# Nanobody variants against ribosomal protein bS6

The target is bacterial small ribosomal subunit protein bS6.

Target sequence: MNKYEAMFIVNPDLPEEERKALFGQINDAVIKNKGAVSQSAVWSEKRKLIFAIKKHQEGVFYLINFNLDPEAITELGRIYKLNENILRVLMLKVK

Starting nanobody, numbered sequentially like the target: EVQLVESGGGVVQPGGSLRLSCAASGFTLSDGNIYWYRQAAGIERELIASILFGDFILYVDSVKGRFTISRDNSENTMYLQMNSLRAEDTGLYYCAAHFDDDLVAKLYWGQGTLVTVSS

Predicted complex (target, then binder):
């Protein structure tokens, strides 16, 4: 398994309950692909973006650290890109 | 060959300032995402500052208002200005970058520069 870090910008207009559910869905996608989330945190509450993303002028920043088999990373990325409430995702191979 | 070389670390008193530099070669910094990580003893390396997607700047809460990430495209160098340093800022500081549009980015790392904050 490799170590990854993923940075998400998520829809800032979600009510708190729906935003927490989205964070759960993000983490669950790792687990469903036989990975493990080692750390997660909201890095920034609502924050103005320099450029609008999907017509949003603000975003909420969420960071996870996780382990995943490298052959599953493409499917994980596809799942995240299909979610309309995930405005941007960047995955980094840390190790 | 892509290389990142950090400099500017040293010993400083609490409340003091340091400016870290990271000179890049083999690629153009303005084309990529750039990062500063730090590693304290007994702790995994942590992301503390970044410039993403051109000019989108992020900091971890513990450094907000004290640290400033920047870059100088004419010198192909990135910086971390560290002000109001605290003992807990002691650690090895790494710059990192990536430059492709792939979903999963491979980071290029520097060798690290040591910052010690002590009285």
């Amino acid at each position: 398994m490799n170590k990854y870090e993923a940075m998400f910008i998520v829809n800032p207009d979600l009510p708190e309950e729906e935003r927490k559910a989205l964070f759960g869905q993000i983490n669950d996608a790792v687990i469903k692909n036989k990975g493990a989330v080692s750390q997660s945190a909201v890095w920034s509450e609502k924050r103005k973006l320099i450029f609008a993303i999907k017509k949003h002028q603000e975003g909420v920043f969420y960071l996870i650290n996780f382990n995943l088999d490298p052959e599953a990373i493409t499917e994980l990325g596809r799942i995240y890109k299909l979610n309309e409430n995930i405005l941007r995702v960047l995955m980094l191979k840390v190790k | 060959e892509v290389q990142l070389v950090e400099s500017g670390g040293g010993v400083v008193q609490p409340g003091g300032s340091l400016r870290l530099s990271c000179a890049a070669s083999g690629f153009t910094l303005s084309d990529g995402n750039i990062y500063w990580y730090r590693q304290a003893a007994g702790i995994e390396r942590e992301l503390i500052a970044s410039i993403l997607f051109g000019d989108f700047i992020l900091y971890v809460d513990s450094v907000k208002g004290r640290f400033t990430i920047s870059r100088d495209n004419s010198e192909n160098t990135m910086y971390l200005q560290m002000n109001s340093l605290r003992a807990e800022d002691t650690g090895l500081y790494y710059c990192a970058a990536h430059f492709d549009d792939d979903l999963v980015a491979k980071l290029y790392w520097g060798q690290g520069t040591l910052v010690t904050v002590s009285s």

All structures and effects on binding described here are computed predictions, not laboratory measurements.

## Across the binder's CDR loops

True or false: glutamine in place of Leu58, in CDR2, makes the nanobody a weaker binder.

Result: False; predicted binding barely shifts. Leucine lies against target Arg47 and Phe61, while the variant cannot be placed reliably, so contacts do not explain the tie. The starting design remains the incumbent, the best so far.

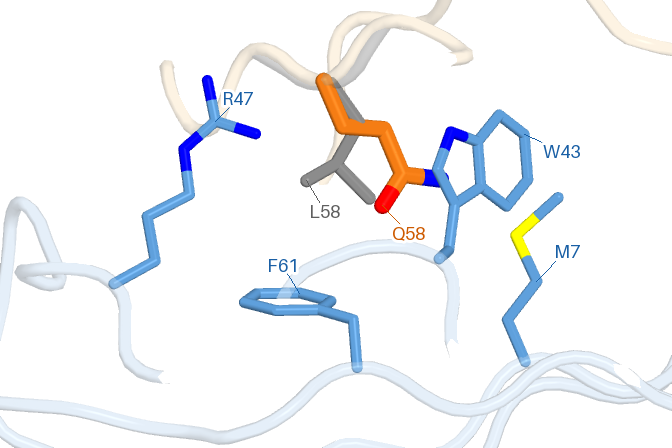
Glutamine (orange) in place of binder Leu58 (gray), overlaid on the earlier pose, with target Met7, Trp43, Arg47 and Phe61 in blue. Only one of the repeated predictions is pictured each time, with dashes for its possible hydrogen bonds; the text goes by what most predictions agree on, which may be fewer bonds.

Does tyrosine in place of both Gly32 in CDR1 and Phe56 in CDR2 render the binder less effective?

Result: Yes, it is predicted to be less effective, and the pair is dropped. Gly32 has no steady partner, whereas Phe56 rests on target Leu49, Ile50 and Phe61. The variant's pose is uncertain, and this comparison cannot separate the mutations.

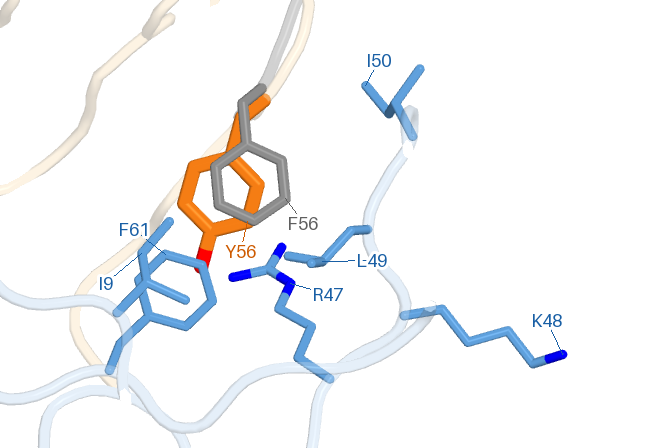
Tyrosine in place of binder Phe56, overlaid on the earlier pose near target Leu49, Ile50 and Phe61.

Is the binder worse with glycine in place of Asp55 in CDR2 and aspartate in place of Leu103 in CDR3?

Result: Yes, modelled binding is worse, and the incumbent stays. Asp55 grazes target Ile50, and Leu103 meets target Gly77 and Met91. No dependable pose emerges; a charge on that nonpolar patch may be costly, but neither mutation is isolated.

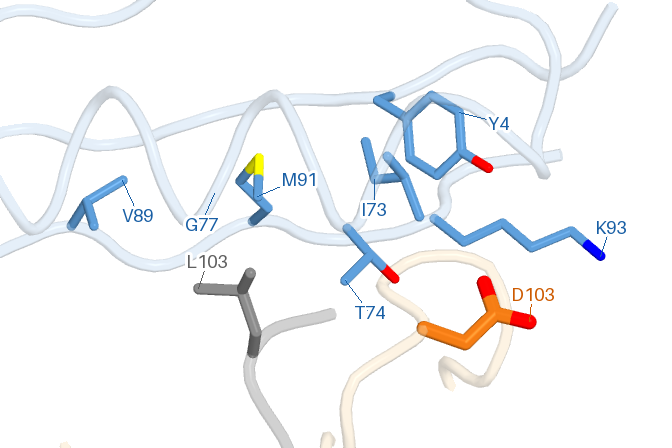
Aspartate in place of binder Leu103, overlaid on the earlier pose near target Gly77 and Met91.

## CDR2 beside the target's loop

True or false: tyrosine in place of Phe56, alone, weakens the binder.

Result: False, predicted binding becomes far stronger, and this variant becomes the incumbent. The ring keeps its contacts with target Leu49, Ile50 and Phe61 and adds a hydrogen bond to the Ile50 backbone. Elsewhere, binder Leu47 gains target Glu5, and binder Leu58 loses target Arg47, so the new bond need not be the cause. The earlier pair's setback now points to tyrosine at binder position 32.

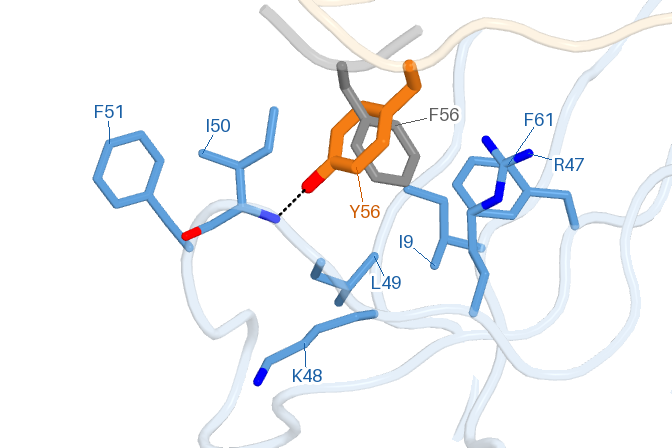
Tyrosine in place of binder Phe56, with target Leu49, Ile50 and Phe61.

Does aspartate in place of Gly54 make the binder less effective?

Result: Yes, far less effective in the prediction, so glycine stays. Gly54 has no consistent target contact, and the variant has no reliable pose. CDR2 may need glycine's backbone freedom here.

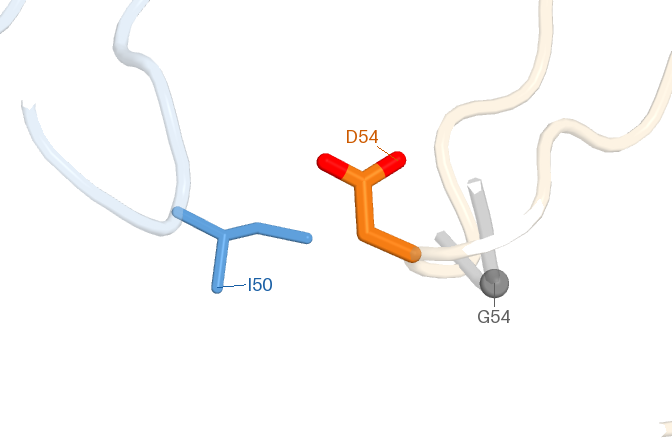
Aspartate in place of binder Gly54, overlaid on the earlier pose near target Ile50.

Is the binder worse than the incumbent with valine in place of Tyr56?

Result: No, it is expected to bind about the same, and tyrosine is retained. Valine reaches only target Phe61, giving up Leu49, Ile50 and the hydrogen bond, while binder Phe53 loses target Leu90. These losses leave the tie unexplained, but suggest that the bond is dispensable.

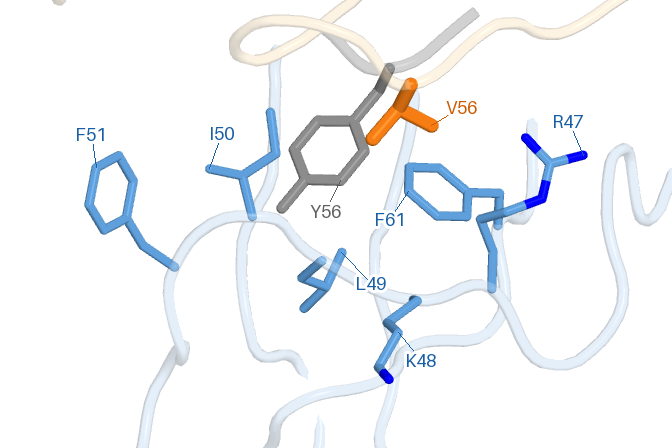
Valine in place of binder Tyr56, with target Leu49, Ile50 and Phe61.

## CDR2 and CDR3 along the target's strands

True or false: arginine in place of Ala105, in CDR3, weakens the binder.

Result: True, computed binding is far weaker, and the mutation is discarded. Ala105 forms backbone-to-backbone hydrogen bonds with target Met91 and Lys93. The variant's placement is doubtful; such close strand pairing may leave no room for a long side chain.

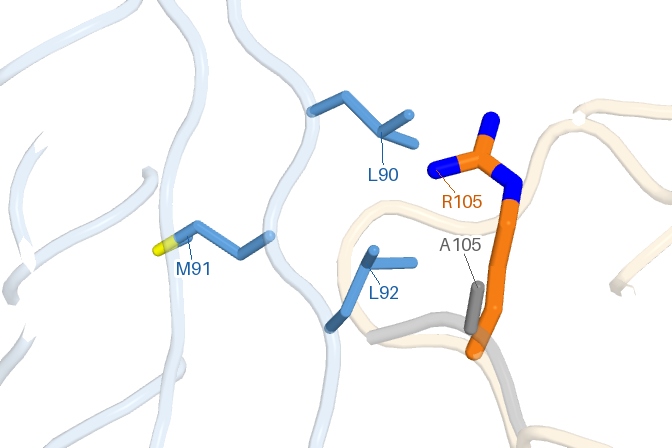
Arginine in place of binder Ala105, with target Leu90, Met91 and Leu92.

Does threonine in place of Leu58 render the binder less effective?

Result: Yes, it is modelled as far less effective, so leucine stays. In this incumbent, Leu58 touches target Met7, Trp43 and Phe61; threonine keeps only Trp43. The framework shifts too. Binder Tyr37 trades its hydrogen bond to target Glu5 for one to the Lys93 backbone, binder Leu47 moves from Glu5 to target Leu92 and Val94, and binder Glu44 loses its salt bridge to target Lys3. Since glutamine is tolerated in the starting design, threonine's short, branched shape may matter more than its polarity.

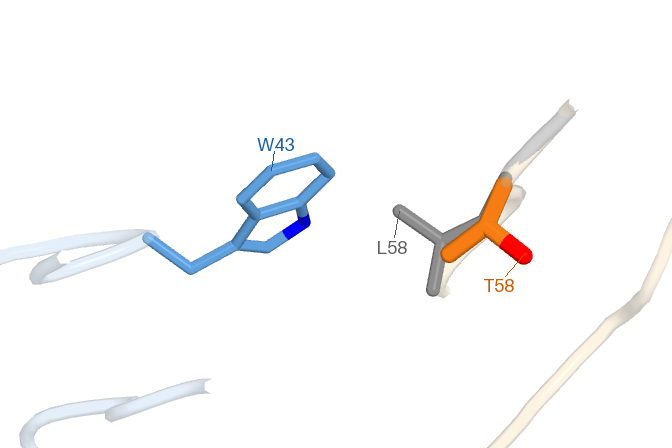
Threonine in place of binder Leu58 near target Trp43, with the earlier binder overlaid on the new pose.

Is the binder worse with arginine in place of Tyr59, in CDR2?

Result: Yes, predicted binding is far worse, and the incumbent holds. Tyr59 only brushes target Trp43, and the variant lacks a trustworthy pose, so contacts explain little. The ring may support the nanobody's own structure.

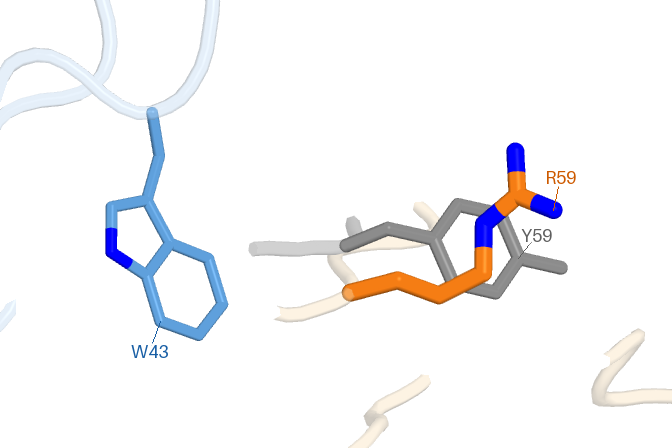
Arginine in place of binder Tyr59, with target Trp43.

True or false: aspartate in place of Gly54, with glycine in place of Asp55, weakens the binder.

Result: True, it is expected to be far weaker, and the swap is rejected. The incumbent's Asp55 leans on target Ile50, while Gly54 has no steady partner. The new pose is uncertain, but moving the charge evidently fails to rescue aspartate at position 54.

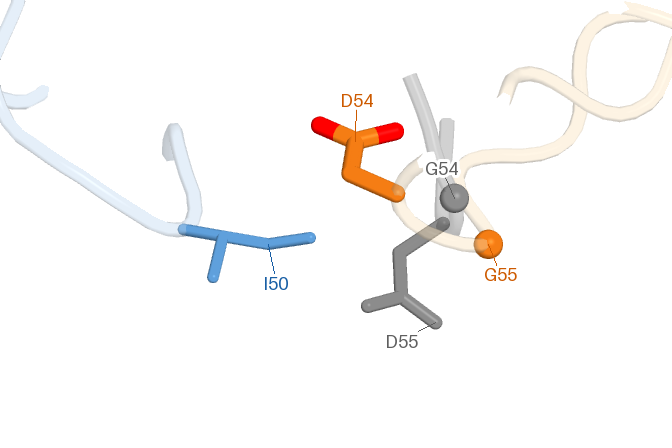
Aspartate in place of binder Gly54 and glycine in place of Asp55, overlaid on the earlier pose near target Ile50.

Do tryptophan in place of Tyr59 and glutamate in place of Ala105 leave the binder less effective?

Result: Yes, far less effective by prediction, and neither is kept. Without a reliable pose, the fate of the light touch on target Trp43 and the pairing with target Met91 and Lys93 is unknown. Either larger side chain could be responsible.

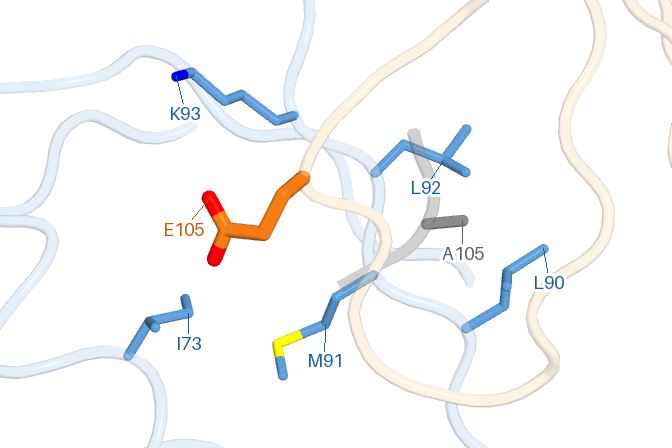
Glutamate in place of binder Ala105, overlaid on the earlier pose near target Met91, Leu92 and Lys93.

Is the binder worse with isoleucine in place of Leu52, in CDR2?

Result: No, it is predicted to bind better and becomes the incumbent. Leucine contacts target Met7, whereas isoleucine contacts target Leu90, and binder Leu47 gains target Leu63. Branching nearer the backbone may fit this hydrophobic surface better.

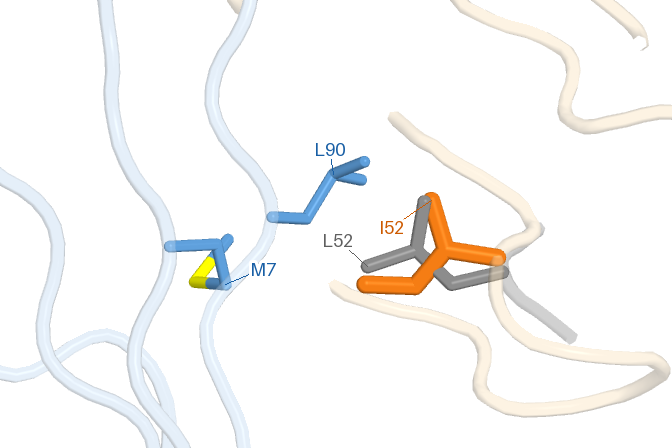
Isoleucine in place of binder Leu52, with target Met7 and Leu90.

True or false: glycine in place of both Asp55 and Ala105 weakens the binder.

Result: False, modelled binding strengthens, and both mutations are carried forward. Gly55 only skims target Ile50, where aspartate packs more closely, and Gly105 preserves the backbone bonds to target Met91 and Lys93. Binder Ile52 also gains target Met7. Added flexibility may help the loops settle, but neither mutation can be credited alone.

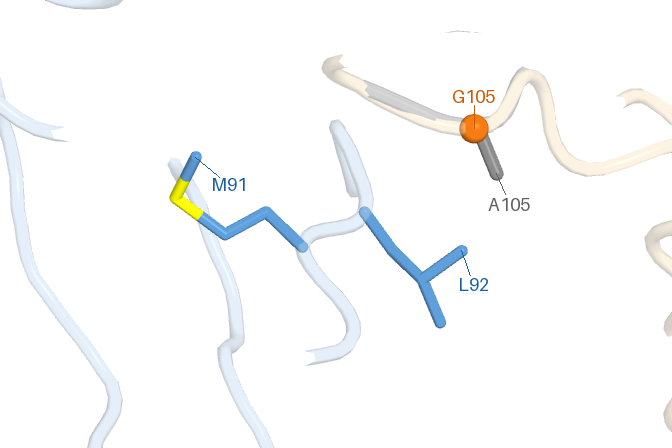
Glycine in place of binder Ala105, with target Met91 and Leu92.

## CDR3 between strand and helix

Does methionine in place of His98 render the binder less effective?

Result: Yes, computed binding is far poorer, so histidine stays. His98 sits against target Leu92, and the variant cannot be positioned with confidence. A flexible chain may be a poor substitute for the compact, polar ring.

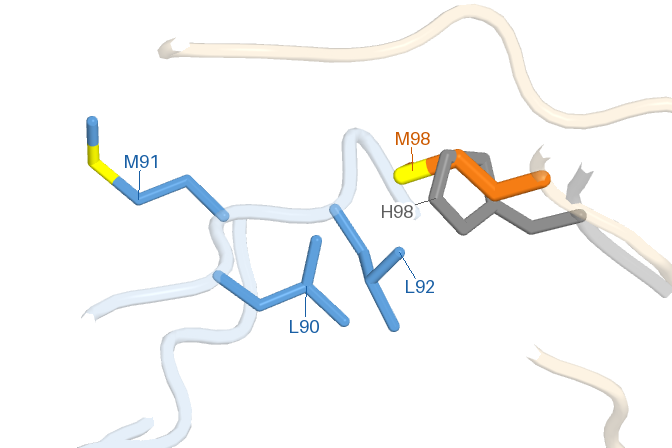
Methionine in place of binder His98, with target Leu90, Met91 and Leu92.

Is the binder worse than the incumbent with tyrosine in place of Val104?

Result: Yes, it is predicted to bind far worse, and valine remains. Valine nestles among target Tyr4, Ile73, Met91, Leu92 and Lys93. Tyrosine keeps Ile73 and Met91 but exchanges the rest for Thr74 and Gly77 on the target's helix, while binder Leu103 loses target Thr74 and Met91. The ring is probably too large and displaces its neighbor.

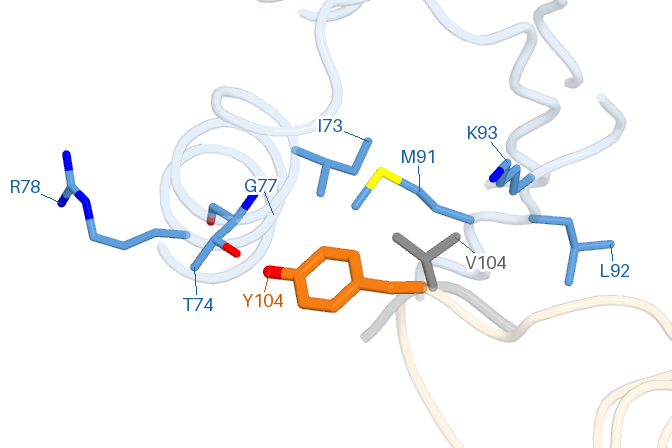
Tyrosine in place of binder Val104, with target Ile73, Thr74, Gly77 and Met91.

True or false: aspartate in place of Gly105 weakens the binder.

Result: True, predicted binding weakens, and glycine is kept. Aspartate loses glycine's backbone bonds and merely grazes target Lys93. The pairing slips: binder Asp102 bonds to target Met91, and binder Val104 to both Met91 and Lys93. Val104 also loses target Tyr4 and Ile73, and binder Leu103 loses target Thr74. As with arginine, the site seems to suit only a very small side chain.

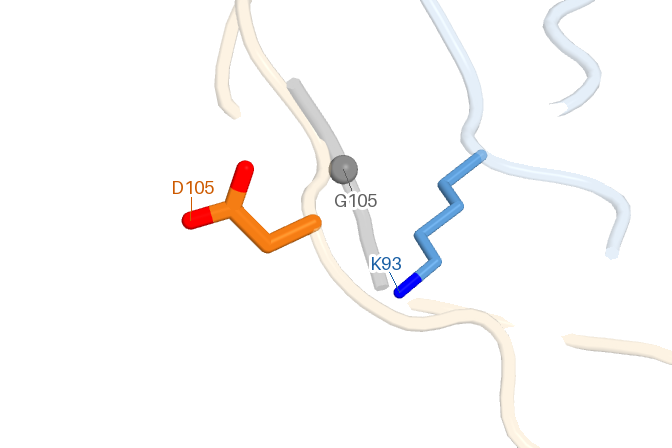
Aspartate in place of binder Gly105 near target Lys93, with the earlier binder overlaid on the new pose.

## The whole interface

The best design overall carries Ile52, Gly55, Tyr56 and Gly105, and is predicted to bind far better than the start, in a confidently modelled complex.

Its sequence: EVQLVESGGGVVQPGGSLRLSCAASGFTLSDGNIYWYRQAAGIERELIASIIFGGYILYVDSVKGRFTISRDNSENTMYLQMNSLRAEDTGLYYCAAHFDDDLVGKLYWGQGTLVTVSS

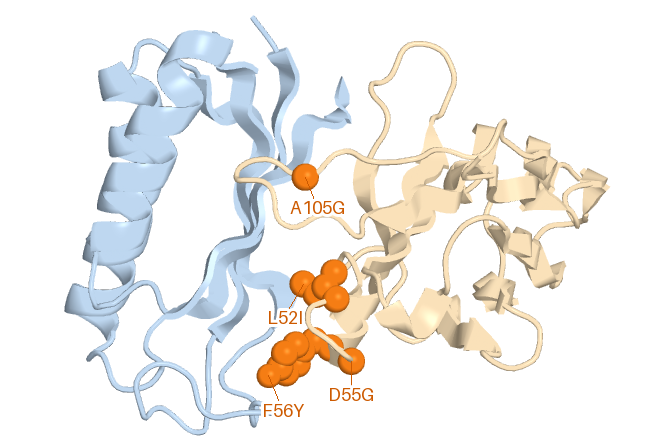
The final complex, with the target pale blue, the binder pale orange and side chains that differ from the start as orange spheres.

What does this target want from a binder?

The predictions favor hydrophobic cover for its strands: binder Ile52, Phe53 and Leu58 together span target Met7, Ile9, Trp43, Phe61 and Leu90. Binder Tyr56 meets the target's loop, although valine does about as well. In the framework, Tyr37 hydrogen-bonds to target Glu5, and Glu44 forms a salt bridge with target Lys3.

In CDR3, they favor glycine or alanine at position 105 for backbone pairing with target Met91 and Lys93, beside a compact, nonpolar Val104 and probably Leu103. They also favor keeping binder Gly54, Tyr59 and His98. The changes to avoid in the binder are aspartate at 54, threonine at 58, a bulky ring at 104, large or charged side chains at 105 and, by inference, tyrosine at 32.